# Editing a minibinder against a DUF6950 protein

The surface this binder covers consists of a stretch of helix, an exposed β-strand and the loops beside them. It belongs to a DUF6950 domain-containing protein from *Ketogulonicigenium vulgare*.

Target sequence: MGGEGVVAALSAYVGDAAQKPFAYGLHDCALFAAGWVLERTGQDLGASFRGRYSTERGGLRVVRAAGFADHVAVFRAALTARSGWMAAMPGDVVAVPGEGRFAALGIAGHGVAYVFGEWGIGLVPIDTALEVFAL

Starting binder, 66 residues: MPRYWVKPFMKLSKEEKREVVKAGRKAGGKVFVDLDGSLLIKFPSREERREFKRELRRIRRRFRRR

Predicted structure:
Amino acid sequence: MGGEGVVAALSAYVGDAAQKPFAYGLHDCALFAAGWVLERTGQDLGASFRGRYSTERGGLRVVRAAGFADHVAVFRAALTARSGWMAAMPGDVVAVPGEGRFAALGIAGHGVAYVFGEWGIGLVPIDTALEVFAL
Amino acid sequence: MPRYWVKPFMKLSKEEKREVVKAGRKAGGKVFVDLDGSLLIKFPSREERREFKRELRRIRRRFRRR
Repeated sequence: MGGEGVVAALSAYVGDAAQKPFAYGLHDCALFAAGWVLERTGQDLGASFRGRYSTERGGLRVVRAAGFADHVAVFRAALTARSGWMAAMPGDVVAVPGEGRFAALGIAGHGVAYVFGEWGIGLVPIDTALEVFAL
Repeated sequence: MPRYWVKPFMKLSKEEKREVVKAGRKAGGKVFVDLDGSLLIKFPSREERREFKRELRRIRRRFRRR
């Protein structure tokens, strides 16, 4: 309901995630975003994929077998897009450039997005967001 | 303002970085990666940060670069 409630919930969610080791199929950038959507909306976008892959390629294969072009498409299909990074609000799911050739999923904060990566929670400028999804 | 964080190690090998992150989490730290790619590890207390700094020295000795 209020923006203050979302920010507090996000801070707690990110802080908890910052203590978790990275593991494809258990704790990765897509499942980090999916867990947030689950917490906020009750919809588990990761339910069909969690525990079914252990590599980046494996994750892509599982998602494609389900009919999606990539991990971002799962969120695009389920959520409402905003017009771009200028419209992003705290708690939105975002797609940002990844370290490789694939976009990473993150969660918008104030001025940054939080991205769960190999070494911990990465801070990324919000103006790099390629897509923004409202919850 | 809390003063219980450690930052950053820009030139860690992948193996050394793995050990640093593992030690940080074992000591109760929350691990972030800043915009410049450096690690930022936040601790709930000065005691836990001090414990981590001891482990960090041990890790650095094991991974001598020079």

The binder's second strand pairs with the target through backbone hydrogen bonds, Val31 with target Ala18 and Ile121, and Val33 with target Ile121 and Leu123. Its first helix lies over the target loops carrying Lys20 and Trp119.

Each variant is made from, and compared with, the best design so far, called the reference. All structures and changes in binding described here are predictions, not measurements.

## The paired strand and the tryptophan loop

L35R changes a leucine just past the binder's second strand, where it rests on target Leu123, Val124 and Pro125. Its predicted effect is to reduce binding sharply. No reliable complex emerges, probably because a charged side chain suits this nonpolar patch poorly.

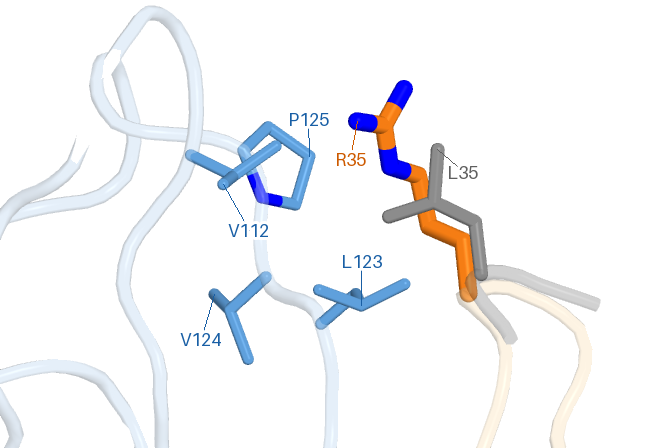
L35R is laid onto the reference pose, with the old side chain gray, the new one orange, and target Val112, Leu123, Val124 and Pro125 blue. In every panel, a dashed line is a polar contact in that particular model; a bond that most other predictions lack is treated as absent in the text.

R18K shortens a first-helix residue lying against target Trp119, while D34G removes a strand side chain that grazes target Leu123. With both included, the binder is expected to fall far below the reference. Its placement becomes uncertain. Glycine may loosen the strand, but either edit could be responsible.

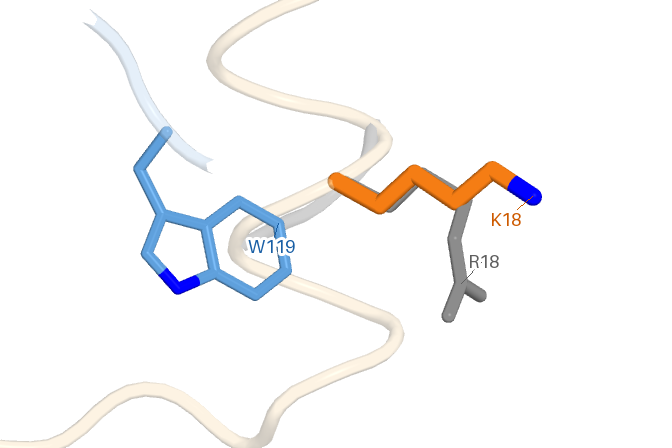
R18K is overlaid on the reference pose beside target Trp119.

K14R and K30S replace two lysines, the first touching target Trp119 from the helix, the second touching target Gly15, Ala18 and Gln19 from the strand. This binder is a stronger predicted hit and becomes the reference.

Binder Arg14 keeps the tryptophan contact and adds a salt bridge to target Glu118. Ser30 sits against target Ala18 and hydrogen-bonds to Gln19 and the Gly15 backbone. Nearby, binder Arg25 trades packing on target Lys20 for a bond to the Trp119 backbone, and binder Phe32 reaches target Val14. The new polar interactions plausibly help, though neither edit can be credited alone.

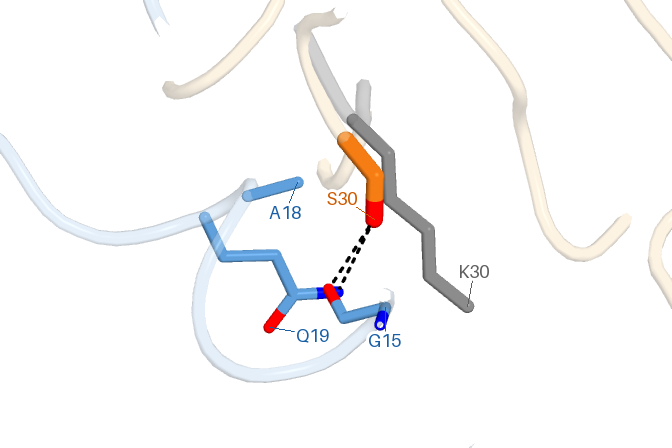
K30S is shown with target Gly15, Ala18 and Gln19.

R14T replaces the arginine that meets target Glu118 and Trp119, and R18F replaces one that now only brushes Trp119. In the model, the pair seems to hurt binding badly. No dependable pose remains, perhaps because threonine cannot maintain the salt bridge, although the phenylalanine may contribute.

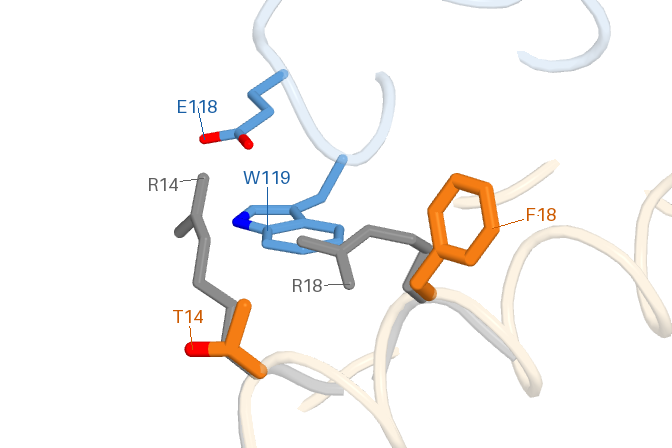
R14T and R18F are overlaid on the reference pose near target Glu118 and Trp119.

## The rim of the interface

G28K adds a side chain in the loop before the binder's second strand, where glycine skims target Gln19. The predicted effect is improved binding, so G28K joins K14R and K30S in the reference. Lys28 makes no lasting target contact, but binder Phe9 and Val21 now meet target Trp119, while Arg25 loses its bond to that residue's backbone. The benefit may be indirect, through a change in how the loop seats the helix.

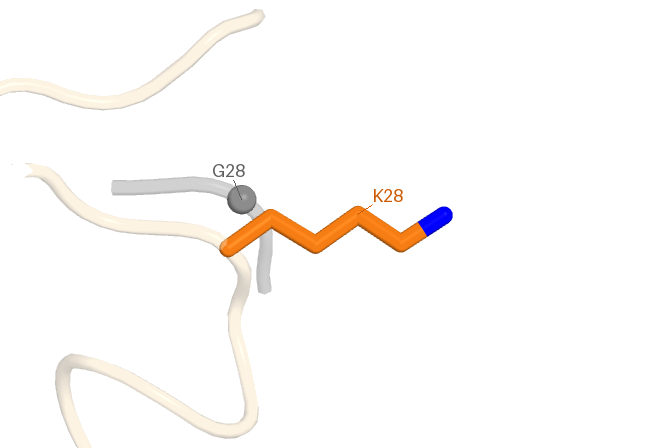
G28K is shown with no target residue close enough to draw.

V20I enlarges a first-helix residue that has no regular target contact. With it, the binder is expected to track the reference closely, and the edit is not kept. Ile20 also stays clear of the target, and a new contact between binder Met10 and target Trp119 brings no evident benefit.

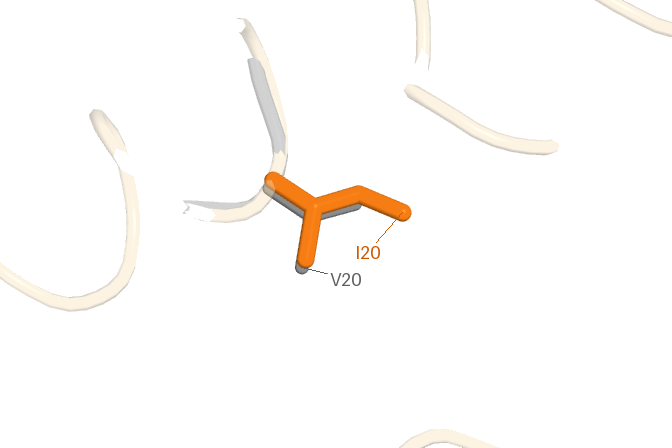
V20I appears without any nearby target residue.

K7E reverses a loop charge that has no steady target partner, and D34M replaces the aspartate grazing target Leu123. This binder is a much weaker predicted hit. Neither position changes its contacts, but binder Phe9 and Val21 leave target Trp119 as Arg18 and Arg25 engage it. That rearrangement may be the cost, though it cannot be assigned to one edit.

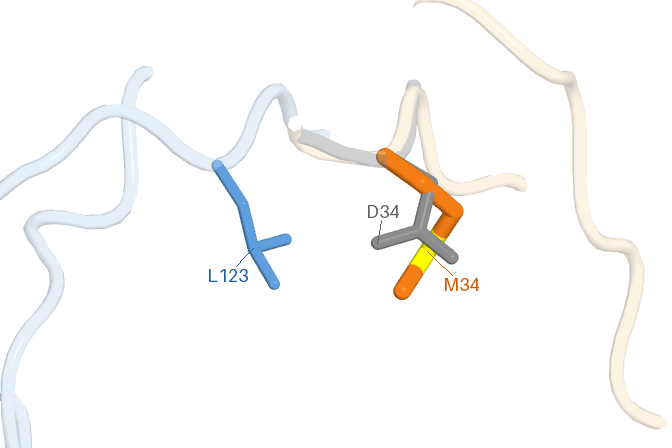
D34M is shown beside target Leu123.

## The binder's helices and second strand

K17G and R25G strip two first-helix side chains: Lys17 lies on target Trp119, and Arg25 rests on target Lys20 and bonds to its backbone. Together they seem very damaging to modelled binding. The binder finds no trustworthy pose, plausibly because glycines both remove contacts and destabilize helices.

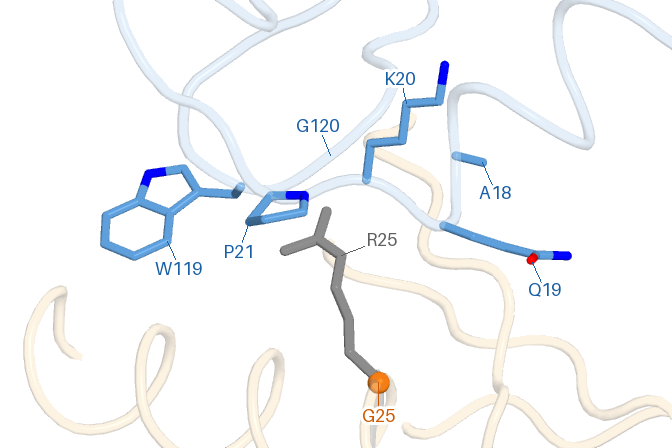
R25G is overlaid on the reference pose among target Ala18, Gln19, Lys20, Pro21, Trp119 and Gly120.

R18H alters a marginal contact with target Trp119, and F32H replaces the ring nestled among target Val14, Ala18, Ile121 and Leu123. Their computed effect is a large loss of binding. The pose is unresolved. Histidine is probably too polar for that hydrophobic site, though R18H may share the blame.

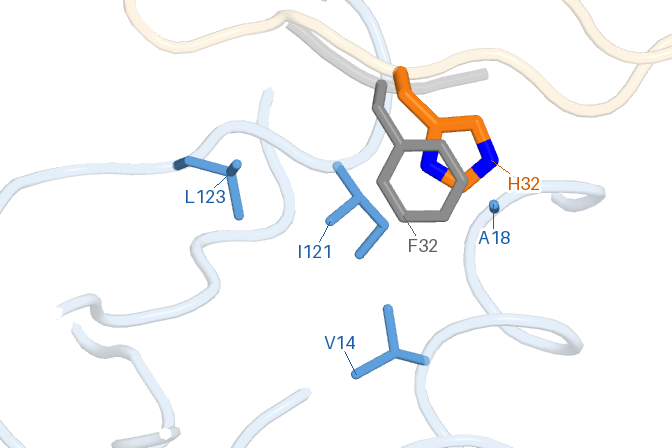
F32H is shown with target Val14, Ala18, Ile121 and Leu123.

F32W puts a larger ring into the same site. As long as it is included, the binder is predicted to underperform the reference by a wide margin. Trp32 reaches target Gly15 and Tyr114 but leaves Leu123. Binder Ser30 loses its bond to target Gln19, and binder Phe9 and Val21 come off target Trp119, suggesting that the extra bulk displaces neighboring contacts.

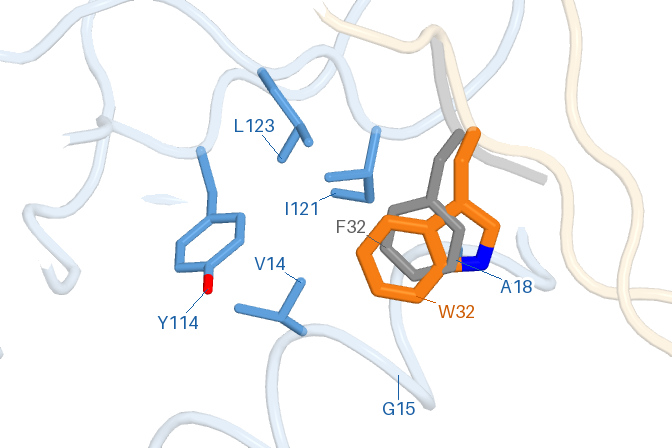
F32W is shown with target Val14, Gly15, Ala18, Tyr114, Ile121 and Leu123.

K17Q neutralizes the lysine lying against target Trp119. The result is a far weaker predicted hit. Gln17 still touches the tryptophan, and binder Arg18 joins it, so the contacts do not explain the loss. A positive charge near the aromatic ring may matter.

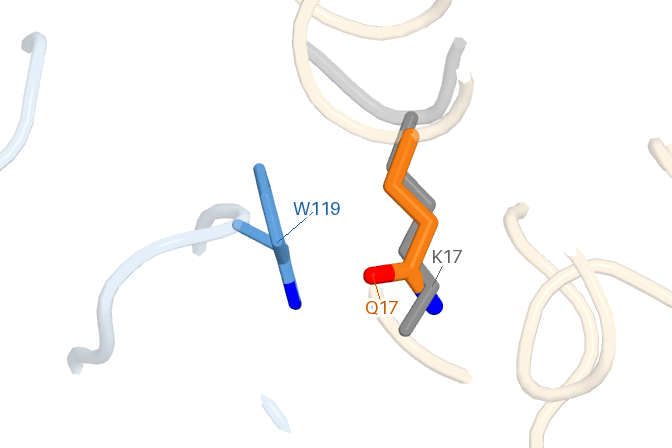
K17Q is shown beside target Trp119.

E51R reverses a charge on the binder's second helix, at a position with no consistent target contact. It seems not to matter for predicted binding and is not carried forward. The interface contacts are unchanged, as expected for an edit outside the site.

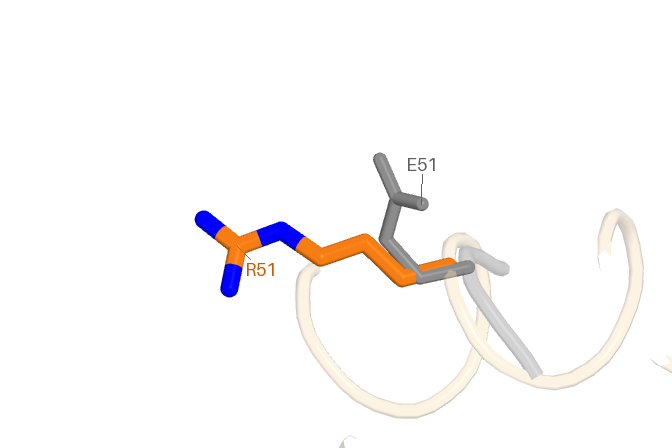
E51R is shown with no target residue in range.

K17M replaces the lysine on target Trp119, and V31P replaces the valine whose backbone bonds to target Ala18 and Ile121. What they do, by prediction, is greatly reduce binding. No convincing complex forms. Proline lacks the amide hydrogen used in strand pairing, a likely cause, but losing Lys17 could also suffice.

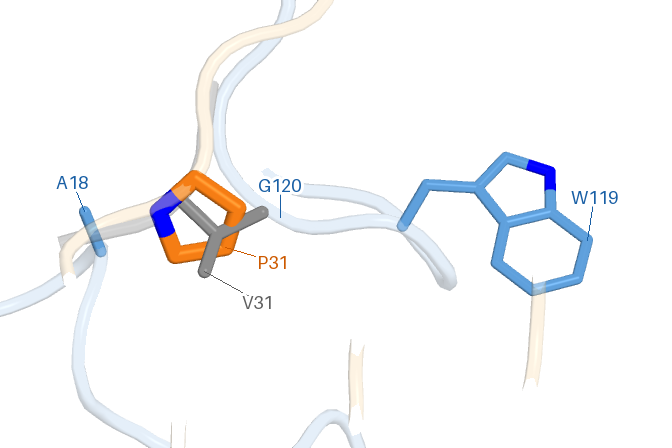
V31P is shown with target Ala18, Trp119 and Gly120.

R25A trims the arginine that lies on target Lys20 and bonds to its backbone. With this edit, the binder is expected to trail the reference badly. It can no longer be placed reliably. Since alanine suits helices, the loss points to the arginine side chain itself.

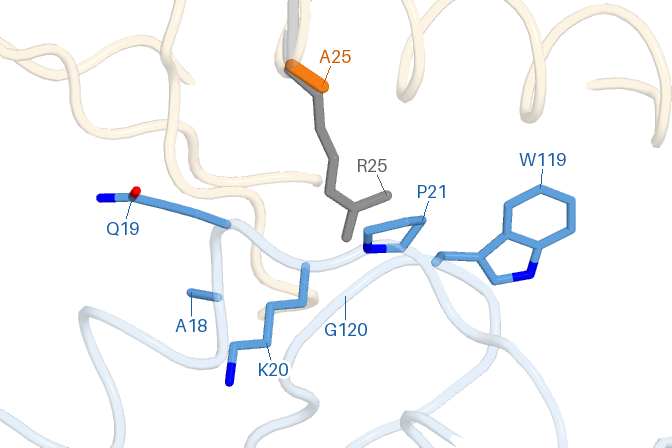
R25A is overlaid on the reference pose among target Ala18, Gln19, Lys20, Pro21, Trp119 and Gly120.

## Along the target helix

F32N substitutes a small amide for the ring contacting target Val14, Ala18, Ile121 and Leu123. This binder is a much weaker computed hit. It has no settled pose, probably because asparagine leaves the site underfilled and brings polar atoms into it.

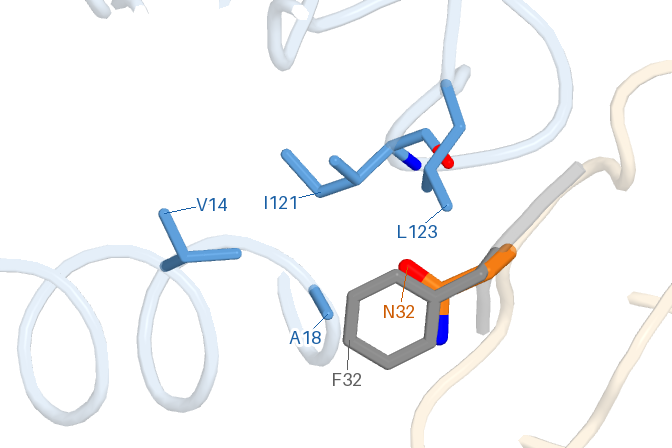
F32N is overlaid on the reference pose with target Val14, Ala18, Ile121 and Leu123.

S30V replaces the serine that touches target Ala18 and hydrogen-bonds to Gln19. It seems to hurt predicted binding severely. Val30 only skims the target helix, and binder Val31 loses its backbone bond to target Ala18. A branched side chain without a hydroxyl may keep the strand from approaching closely.

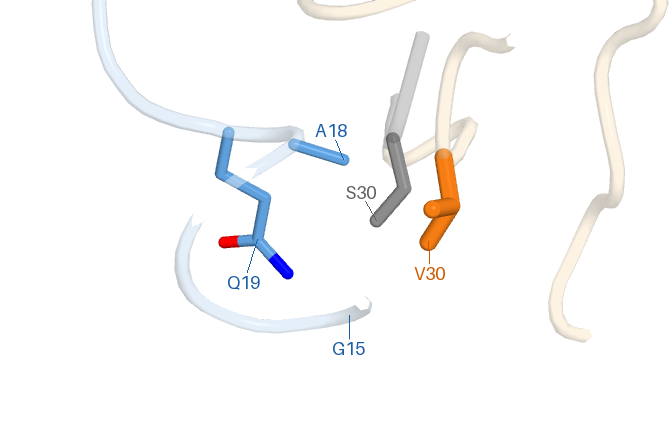
S30V is shown with target Gly15, Ala18 and Gln19.

## The whole interface

The best design carries K14R, K30S and G28K, and is predicted to bind far better than the start.

Final sequence: MPRYWVKPFMKLSREEKREVVKAGRKAKGSVFVDLDGSLLIKFPSREERREFKRELRRIRRRFRRR

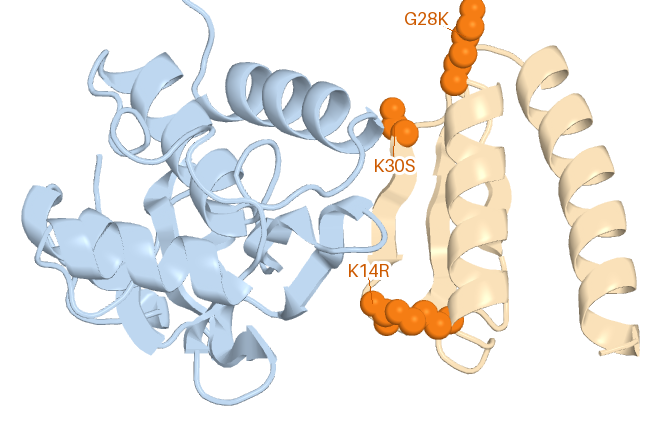
The final complex has the target in pale blue and the binder in pale orange, with side chains that differ from the start as orange spheres.

The predictions favor a binder that pairs its backbone with the target at positions 31 and 33, with hydrophobic side chains alongside. Phenylalanine at 32 fits between the target's helix and strand, and leucine at 35 covers target Val112, Leu123, Val124 and Pro125.

Around that core, they favor a small hydrogen-bonding serine at 30, arginine at 25 for the target Lys20 backbone, and lysine over glycine at 28. Target Trp119 is best surrounded by binder Phe9, Arg14, Lys17 and Val21, with Arg14 also reaching target Glu118.

They disfavor a larger or polar residue at binder position 32, arginine at 35, valine at 30, and removal of the basic side chains at 17 or 25. Glycine and proline in the paired strand also look risky, although each appears only alongside another edit.